The target is a bacterial helix-turn-helix transcriptional regulator.

Target sequence: MSLSKQQSTQLKTFGAAVRRLRNAQNLTQERLAERVQLNPRTVQKIEAGDVNILLTTVFRIQKALGCRWEDLLG

Starting antibody Fv, numbered sequentially along each chain: VH: QVQLVQSGSELKKPGASVKVSCKASEYNFTDYNINWVKQAPGQGFEWMGWIITGNGLPTYAQGFTGRFVFSLDTSVSTAYLQISSLKAEDTATYYCANGKNQALQYWGQGTTVTVSS VL: DVVMTQTPPSLPVNPGEPASISCRSSQSLLASDGNLSLHWYLQKPGQSPQLLIYKASNRASGVPDRFSGSGSGTDFTLKISWVEAEDVGVYFCSQQLRDPITFGGGTKLEIK

Predicted structure:
């Protein structure tokens, strides 16, 4: 089952926030991946909005970025 | 522009503790994470780790996981490095640093800790 | 850990002459975003380090255009097209692609 247009937009919006916050933290995708126990390719896919991830992964990302939830999820 | 001002140099005996401060100004403190870098006399640099200013979560490089503690006081925009049970090998200048573009653009002036009997 | 190897360890140069410093990394520094995560710092005598070049070839703000950086993958070069007295100090390359951040051993530039 492919994602709906709305769901695809939601993933892209989330991915853009991760990319923005990661850059603000002076992190490469490689360093973020190490901190959240993902490979760099998965971080690339997350930031591009190309993968739906588990809620527990979202929590690890938020902790690793040290960001407010509103900055990550809107 | 970002400024990082560190506390003054200290002379300590083995077994004592030291707490180095790094006060940030001219920017929102939580916008940048604080890295700690060690430079032993006549030597190059060794990254000790960093602390996420948004939530206070430290990360320590291997070799700095024991006697070294990073902390924050966000009410005064200050990061701290505490070294306990000081050893002669801890004699060094310690820098706080942050920045953008995958680099460390802003460095404190350094705090020299000298450990001697 | 990514090992950074700098050469030469000491570089005496006459004023007005060019200088070249080499840095080699044990792993590729090409980040997934296409940037080279290799940086150059200068530590002048008695001072803290200052960023000269970031992402291999970009001059930091206020750095004269006589400083240039180049390289790819694992081999990087810092060039000074003509050396001035104010350039004296120790030059360090560094990578920030992976933890731990690591630095080269330094190149001490001196005026003859």
């Amino acid at each position: 089952m492919s994602l709906s247009k709305q769901q695809s937009t939601q993933l892209k919006t989330f991915g853009a926030a991760v990319r923005r916050l990661r850059n603000a933290q002076n992190l490469t995708q490689e360093r973020l991946a190490e901190r959240v126990q993902l490979n760099p390719r998965t971080v690339q896919k997350i930031e591009a909005g190309d993968v739906n991830i588990l809620l527990t992964t979202v929590f690890r990302i938020q902790k690793a970025l040290g960001c407010r939830w509103e900055d990550l999820l809107g | 522009q970002v400024q990082l001002v560190q506390s003054g140099s200290e002379l300590k005996k083995p077994g004592a503790s030291v707490k180095v401060s790094c006060k940030a100004s001219e920017y929102n403190f939580t916008d940048y994470n604080i890295n700690w870098v060690k430079q032993a006399p006549g030597q190059g640099f060794e990254w000790m780790g960093w602390i996420i200013t948004g939530n206070g979560l430290p990360t320590y490089a291997q070799g700095f996981t024991g006697r070294f503690v990073f902390s924050l006081d966000t009410s005064v925009s200050t990061a701290y490095l505490q070294i306990s049970s000081l050893k002669a090998e801890d004699t060094a200048t310690y820098y706080c640093a942050n920045g953008k573009n995958q680099a460390l653009q802003y460095w404190g002036q350094g705090t020299t800790v000298t450990v001697s009997s | 850990d990514v090992v950074m190897t700098q050469t030469p360890p000491s570089l005496p140069v006459n004023p007005g002459e060019p200088a070249s410093i080499s840095c080699r990394s044990s792993q590729s520094l090409l980040a997934s975003d296409g940037n080279l995560s290799l940086h150059w710092y200068l530590q002048k005598p008695g001072q803290s380090p200052q960023l000269l070049i970031y992402k291999a070839s970009n001059r930091a703000s206020g750095v004269p255009d006589r400083f240039s950086g180049s390289g790819s993958g694992t081999d990087f070069t810092l060039k000074i097209s003509w050396v001035e007295a104010e350039d004296v100090g120790v030059y360090f390359c560094s990578q920030q692609l992976r933890d731990p951040i690591t630095f080269g051993g330094g190149t001490k530039l001196e005026i003859k």

All structures here are computed, and every gain, loss or lack of change is a prediction rather than a measurement.

## Trial 1: T30S, I52A and D33K

Heavy-chain T30S and I52A, with light-chain D33K, are predicted to destabilize the complex severely. In the parent, Ile52 packs against target Ala64, while Thr30 and Asp33 only graze target Gln25 and Gln29, respectively. The variant has no reliable pose, so the loss cannot be traced to a particular contact.

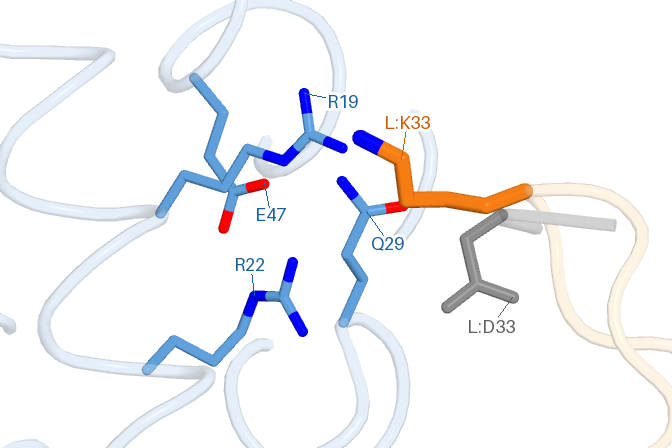
Light-chain D33K with target Arg19, Arg22, Gln29 and Glu47; in close-ups, old side chains are gray, new ones orange and target residues blue. The close-ups each come from a single predicted structure, whose polar contacts are dashed; the text counts only contacts that most of the models share.

## Trial 2: S37P

Light-chain S37P, in CDR-L1, is predicted to be neutral. Proline packs against target Thr28, which serine hardly reaches, but light-chain Leu97 stops packing there. One contact seems to replace another, and the parent stays.

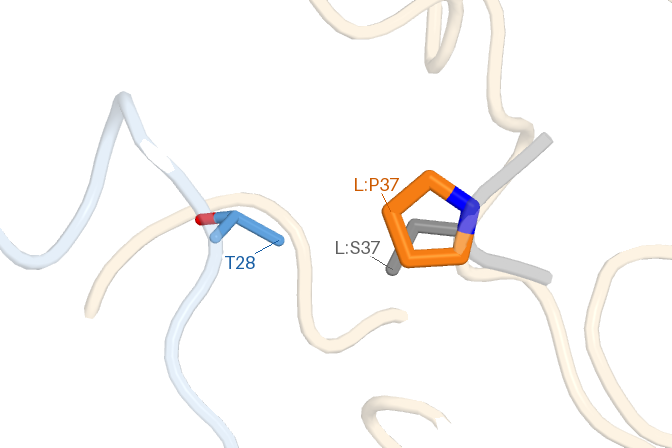
Light-chain S37P with target Thr28.

## Trial 3: N55W and L97N

With heavy-chain N55W and light-chain L97N, the modelled interface deteriorates sharply. The parent's Asn55 hydrogen-bonds to the backbone of target Lys63 and rests against Gly66, while Leu97 packs on target Thr28 and Glu30. Added bulk at one site or lost hydrophobic surface at the other could be responsible, but no dependable pose emerges to distinguish them.

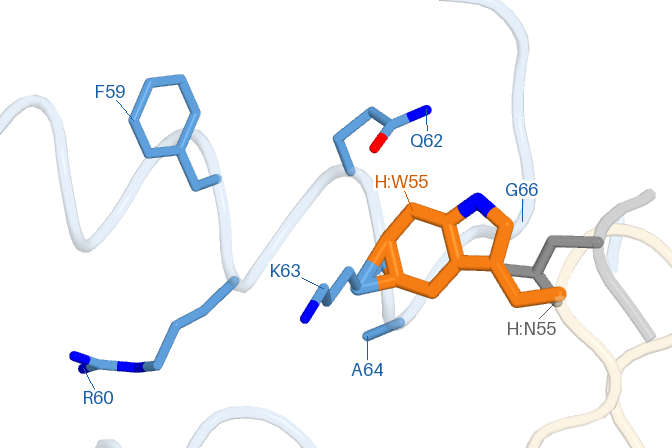
Heavy-chain N55W with target Arg60, Lys63, Ala64 and Gly66.

## Trial 4: N55L

Heavy-chain N55L alone is predicted to be deleterious. Leucine packs against target Lys63 and Gly66 but cannot make asparagine's hydrogen bond to the Lys63 backbone. Nearby, heavy-chain Ile52 loses its packing on target Ala64. This CDR-H2 position appears to need the amide's polar contact as well as its size.

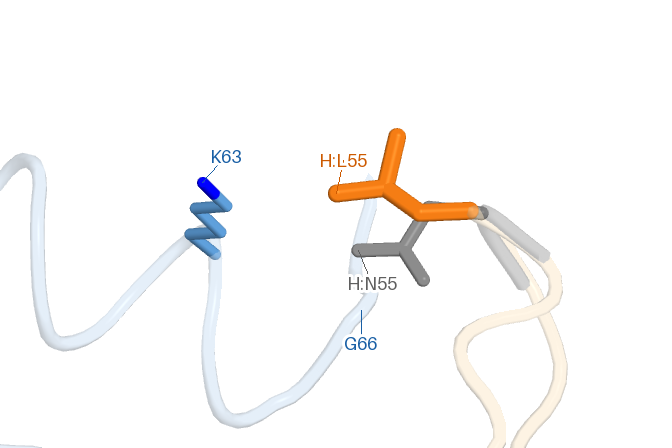
Heavy-chain N55L with target Lys63 and Gly66.

## Trial 5: T30N and Q102I

Together, heavy-chain T30N and Q102I are predicted to destabilize the complex. Asn30 makes no steady contact. Ile102 keeps the backbone hydrogen bond to target Asn26 but gives up glutamine's packing on Thr28. The backbone bond from heavy-chain Ala103 to Asn26 gives way to one from Lys100, and light-chain Asp99 loses its salt bridge to target Arg35. The cost may therefore arise away from the swapped residues.

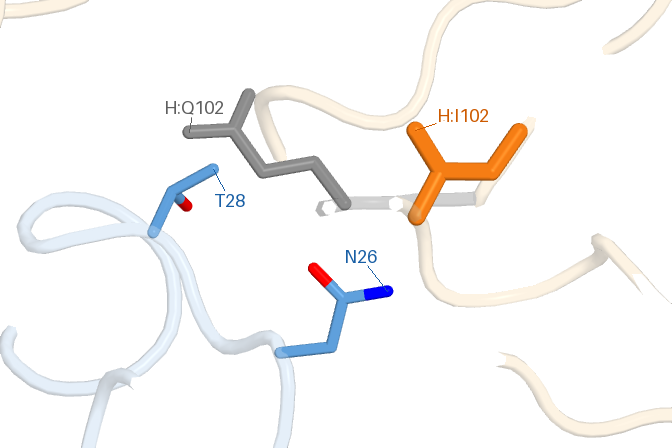
Heavy-chain Q102I with target Asn26 and Thr28.

## Trial 6: N33Q

The modelled interface improves with heavy-chain N33Q, and this variant becomes the parent. Asn33, in CDR-H1, hydrogen-bonds to target Gln25, whereas the longer glutamine only brushes Ala24, Gln25 and Asn26. Heavy-chain Ile52 also loses its packing on target Ala64, and Gly99 its backbone bond to target Asn26. The contacts do not explain this gain.

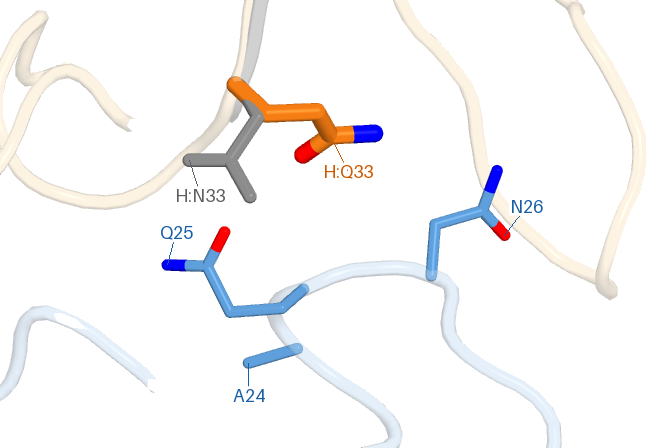
Heavy-chain N33Q with target Ala24, Gln25 and Asn26.

## Trial 7: W50D and I52L

Heavy-chain W50D and I52L, both in CDR-H2, are predicted to stabilize the complex and are carried forward. Trp50 packs against target Leu27 and Arg35; aspartate instead forms salt bridges with Arg31 and Arg35. Leu52 packs on target Ala64 and Leu65, which the parent's isoleucine scarcely touches. Heavy-chain Thr59 also settles against Arg35, while light-chain Gln96 loses its packing on Arg31. Charge pairing and a better hydrophobic fit are both plausible contributors, though their shares are unknown.

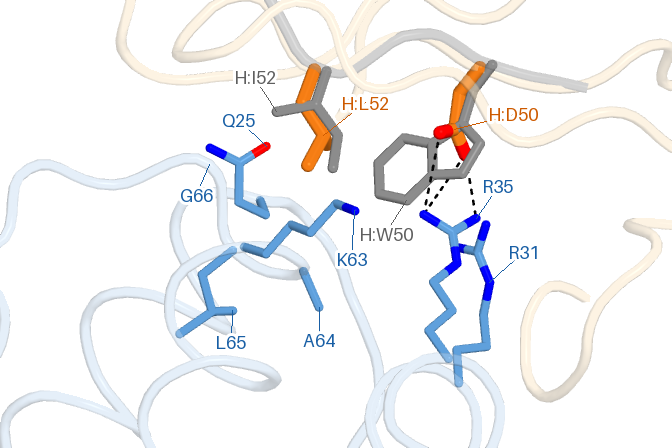
Heavy-chain W50D and I52L with target Arg31, Arg35, Ala64 and Leu65.

## Trial 8: L52F, A31Y and L97N

Combining heavy-chain L52F with light-chain A31Y and L97N is predicted to be strongly deleterious. Phe52 keeps contact with target Leu65 but trades Ala64 for Gln25. Asn97 retains the backbone bond to target Thr28 without leucine's packing on Thr28 and Glu30. Tyr31, like alanine, only skims Glu30, and light-chain Ser32 loses its hydrogen bond to target Gln29. Poorer packing by both chains may account for the decline.

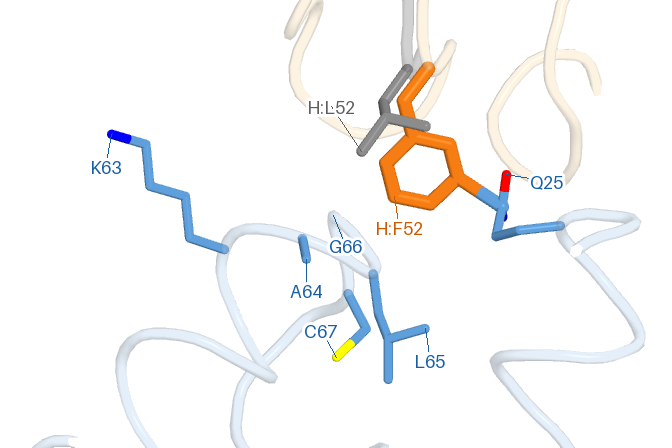
Heavy-chain L52F with target Gln25, Ala64 and Leu65.

## Trial 9: Q33Y, L57E and A103H

Heavy-chain Q33Y, L57E and A103H are predicted to be deleterious as a set. Tyr33 hydrogen-bonds to and packs on target Gln25, Glu57 adds a salt bridge to target Lys63, and His103 replaces a backbone bond to target Asn26 with packing there and hydrogen bonds to Gln25 and Arg31. However, heavy-chain Leu52 shifts from target Ala64 to Gly66, and Gln102 leaves target Thr28. The new polar contacts may not repay the lost packing and the cost of shedding water.

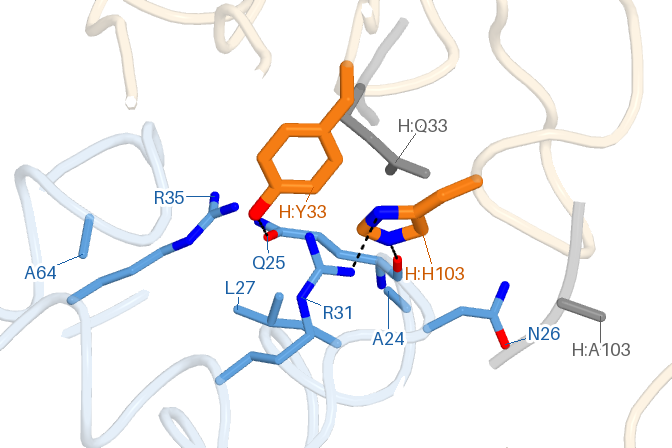
Heavy-chain Q33Y and A103H with target Gln25, Asn26 and Arg31.

## Trial 10: L52I and N55D

Heavy-chain L52I with N55D is predicted to destabilize the complex greatly. Ile52 packs on target Gln25 instead of Ala64 and Leu65. Asp55 stays against target Gly66 but loses the bond to the Lys63 backbone. Aspartate lacks asparagine's side-chain donor, so this loss, like that with leucine, suggests that the partner is a backbone carbonyl.

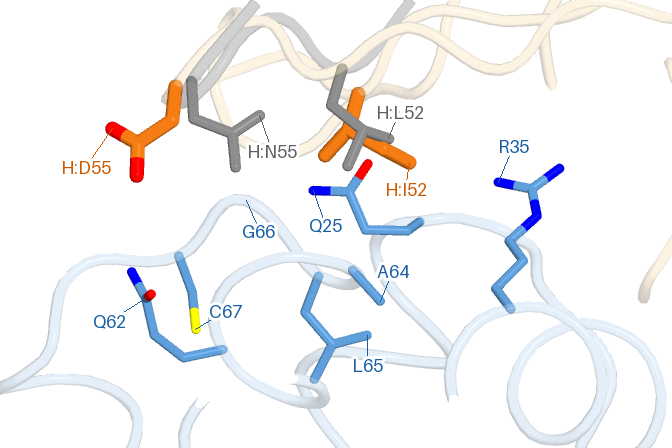
Heavy-chain L52I and N55D with target Gln25, Ala64, Leu65 and Gly66.

## Trial 11: S32K and S37A

Light-chain S32K and S37A leave the modelled interface about as favorable as before, and neither is kept. Lys32 loses serine's side-chain bonds to target Gln29 and Glu30 but keeps the backbone bond to Glu30, adds one to Gln44, and packs on Glu30 and Pro40. Ala37 gives up only a glancing contact with target Thr28. Gains and losses appear to balance.

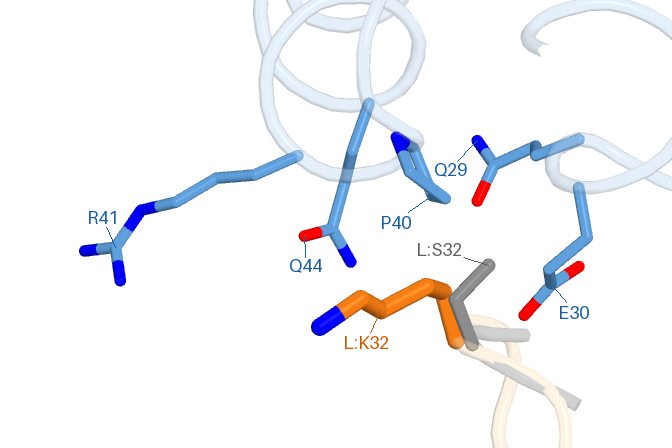
Light-chain S32K with target Gln29, Glu30, Pro40 and Gln44.

## Trial 12: L52F, T59V and N101L

The modelled interface deteriorates under heavy-chain L52F, T59V and N101L. Val59 packs on target Arg35 as threonine does, but Leu101 loses the backbone bond to target Asn26. Phe52 leaves target Ala64 and Leu65 for Ala24 and Gln25, and heavy-chain Asn55 and Leu57 both disengage from target Lys63. CDR-H2 seems displaced, and new contacts from Asn55 to Leu65 and heavy-chain Gln33 to Gln25 do not compensate.

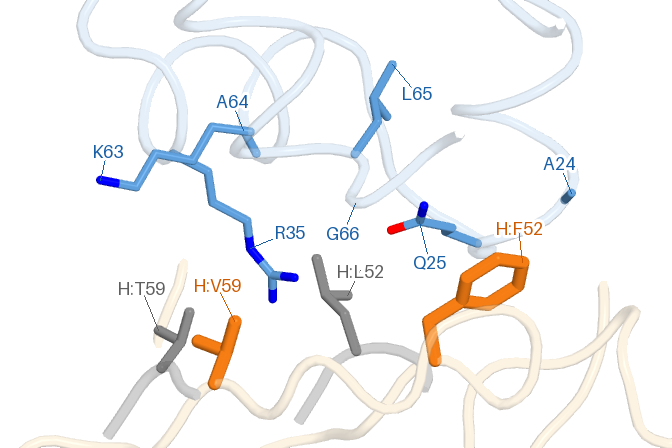
Heavy-chain L52F and T59V with target Ala24, Gln25, Arg35, Ala64 and Leu65.

## Trial 13: D33F and L97I

Light-chain D33F and L97I are predicted to destabilize the complex. Phe33 packs against target Gln29 and Gln44, where aspartate only grazes Gln29. Ile97 preserves the backbone bond to target Thr28 and the packing on Glu30, but no longer packs on Thr28. Isoleucine's branching may fit less well, or the aromatic ring may suit its polar neighbors poorly.

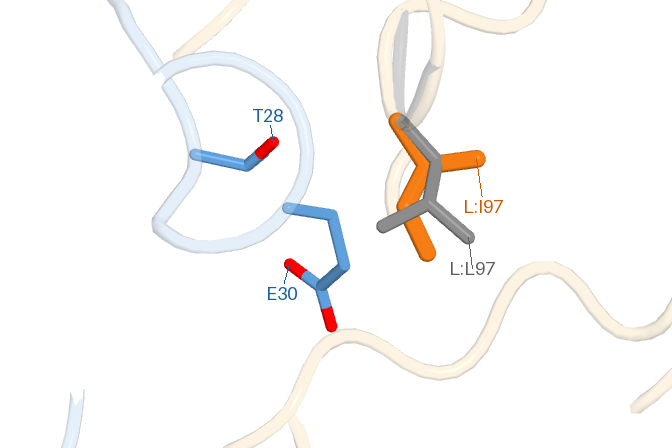
Light-chain L97I with target Thr28 and Glu30.

## Trial 14: Y32H and L52F

Heavy-chain Y32H with L52F is predicted to be highly deleterious. His32 loses tyrosine's faint contact with target Ala24 and Gln25. Phe52 again moves to those residues from Ala64 and Leu65, and heavy-chain Asn55 and Leu57 again release target Lys63, although heavy-chain Gln33 gains contacts with Gln25 and Asn26. Every Phe52 variant loses Ala64, suggesting that the ring is too large for leucine's site.

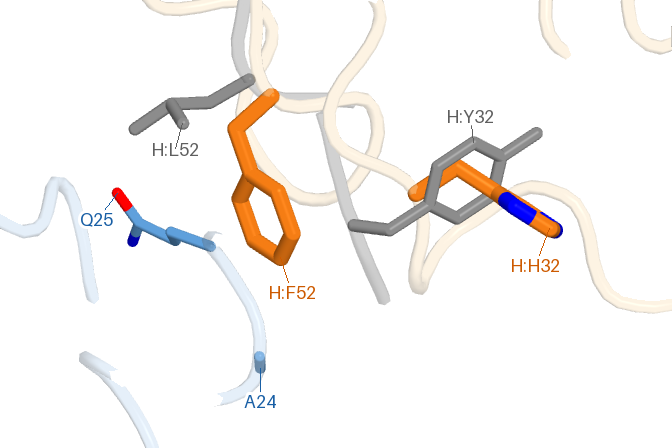
Heavy-chain Y32H and L52F with target Ala24 and Gln25, the old binder laid onto the new pose.

## Trial 15: Y32H, G99P and Q96S

Heavy-chain Y32H and G99P, with light-chain Q96S, are predicted to be beneficial and give the new parent. Pro99 packs on target Asn26 and bonds to it through the backbone, where glycine hardly makes contact; its ring may also stiffen CDR-H3. His32 and Ser96 remain marginal contacts. Heavy-chain Gln33 gains a bond to the target Gln25 backbone, while Gln102 leaves target Thr28 and Ala103 loses its bond to Asn26. Proline is a plausible contributor, but is not tested alone. The tolerance of His32 here further implicates Phe52 in the previous trial.

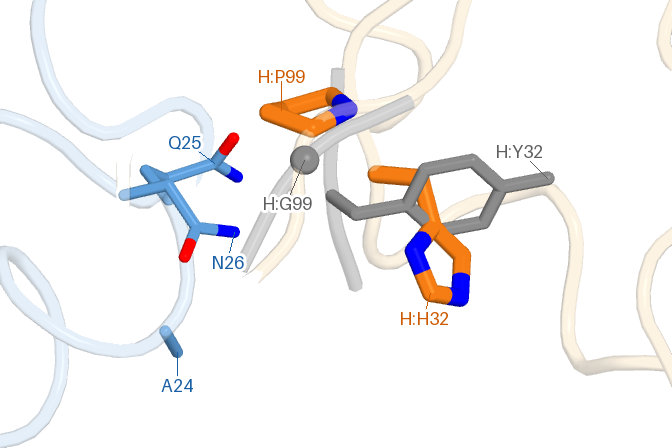
Heavy-chain G99P and Y32H with target Ala24, Gln25 and Asn26.

## Trial 16: Q33N

Reverting with heavy-chain Q33N is predicted to be neutral, so glutamine stays. Asparagine keeps the bond to the target Gln25 backbone and adds one to its side chain, without evident benefit. Glutamine's earlier advantage seems to depend on the surrounding residues.

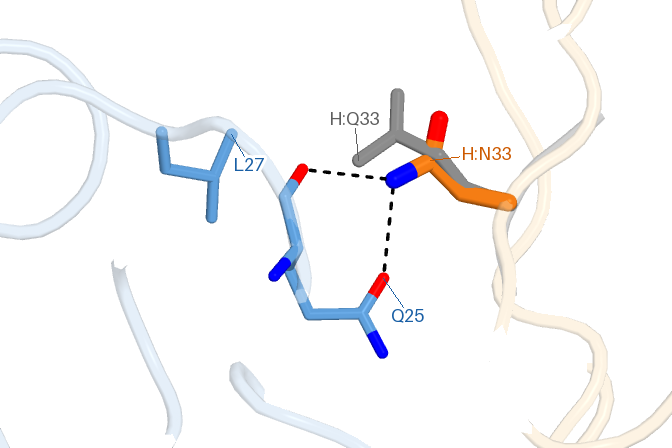
Heavy-chain Q33N with target Gln25 and Leu27.

## What the target wants

The best design comes from trial 15 and is predicted to be far better than the start. It carries heavy-chain Y32H, N33Q, W50D, I52L and G99P, and light-chain Q96S.

Final sequence: VH: QVQLVQSGSELKKPGASVKVSCKASEYNFTDHQINWVKQAPGQGFEWMGDILTGNGLPTYAQGFTGRFVFSLDTSVSTAYLQISSLKAEDTATYYCANPKNQALQYWGQGTTVTVSS VL: DVVMTQTPPSLPVNPGEPASISCRSSQSLLASDGNLSLHWYLQKPGQSPQLLIYKASNRASGVPDRFSGSGSGTDFTLKISWVEAEDVGVYFCSQSLRDPITFGGGTKLEIK

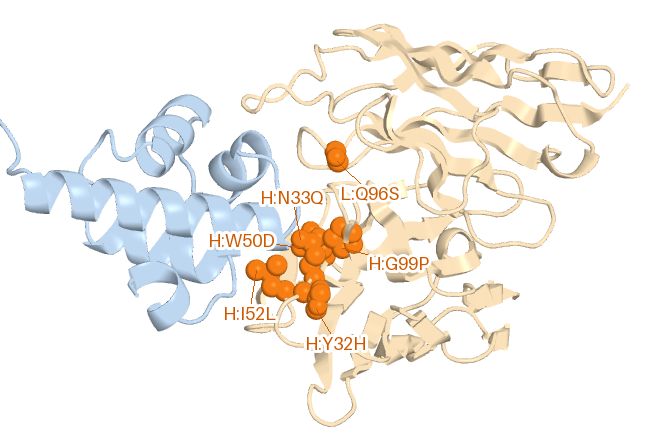
The final complex, with the target pale blue, the binder pale orange and the changed side chains as orange spheres.

The predictions favor acidic side chains facing target Arg31 and Arg35, supplied by heavy-chain Asp50 and light-chain Asp99. Against target Lys63 through Gly66, they favor leucine at heavy-chain 52 and a hydrogen-bond donor, asparagine, at 55, with Leu57 packing alongside.

Target Asn26 is held largely by the CDR-H3 backbone at heavy-chain Pro99, Asn101 and Gln102, while either amide at heavy-chain 33 serves target Gln25. Around target Thr28 to Glu30, the favored designs keep light-chain Leu97, with more latitude at light-chain 32 and 37.

The predictions disfavor leucine at heavy-chain 55. On the weaker evidence of combined swaps, they also disfavor tryptophan or aspartate there, phenylalanine at heavy-chain 52, asparagine or isoleucine at light-chain 97, and new polar contacts gained at the expense of existing packing.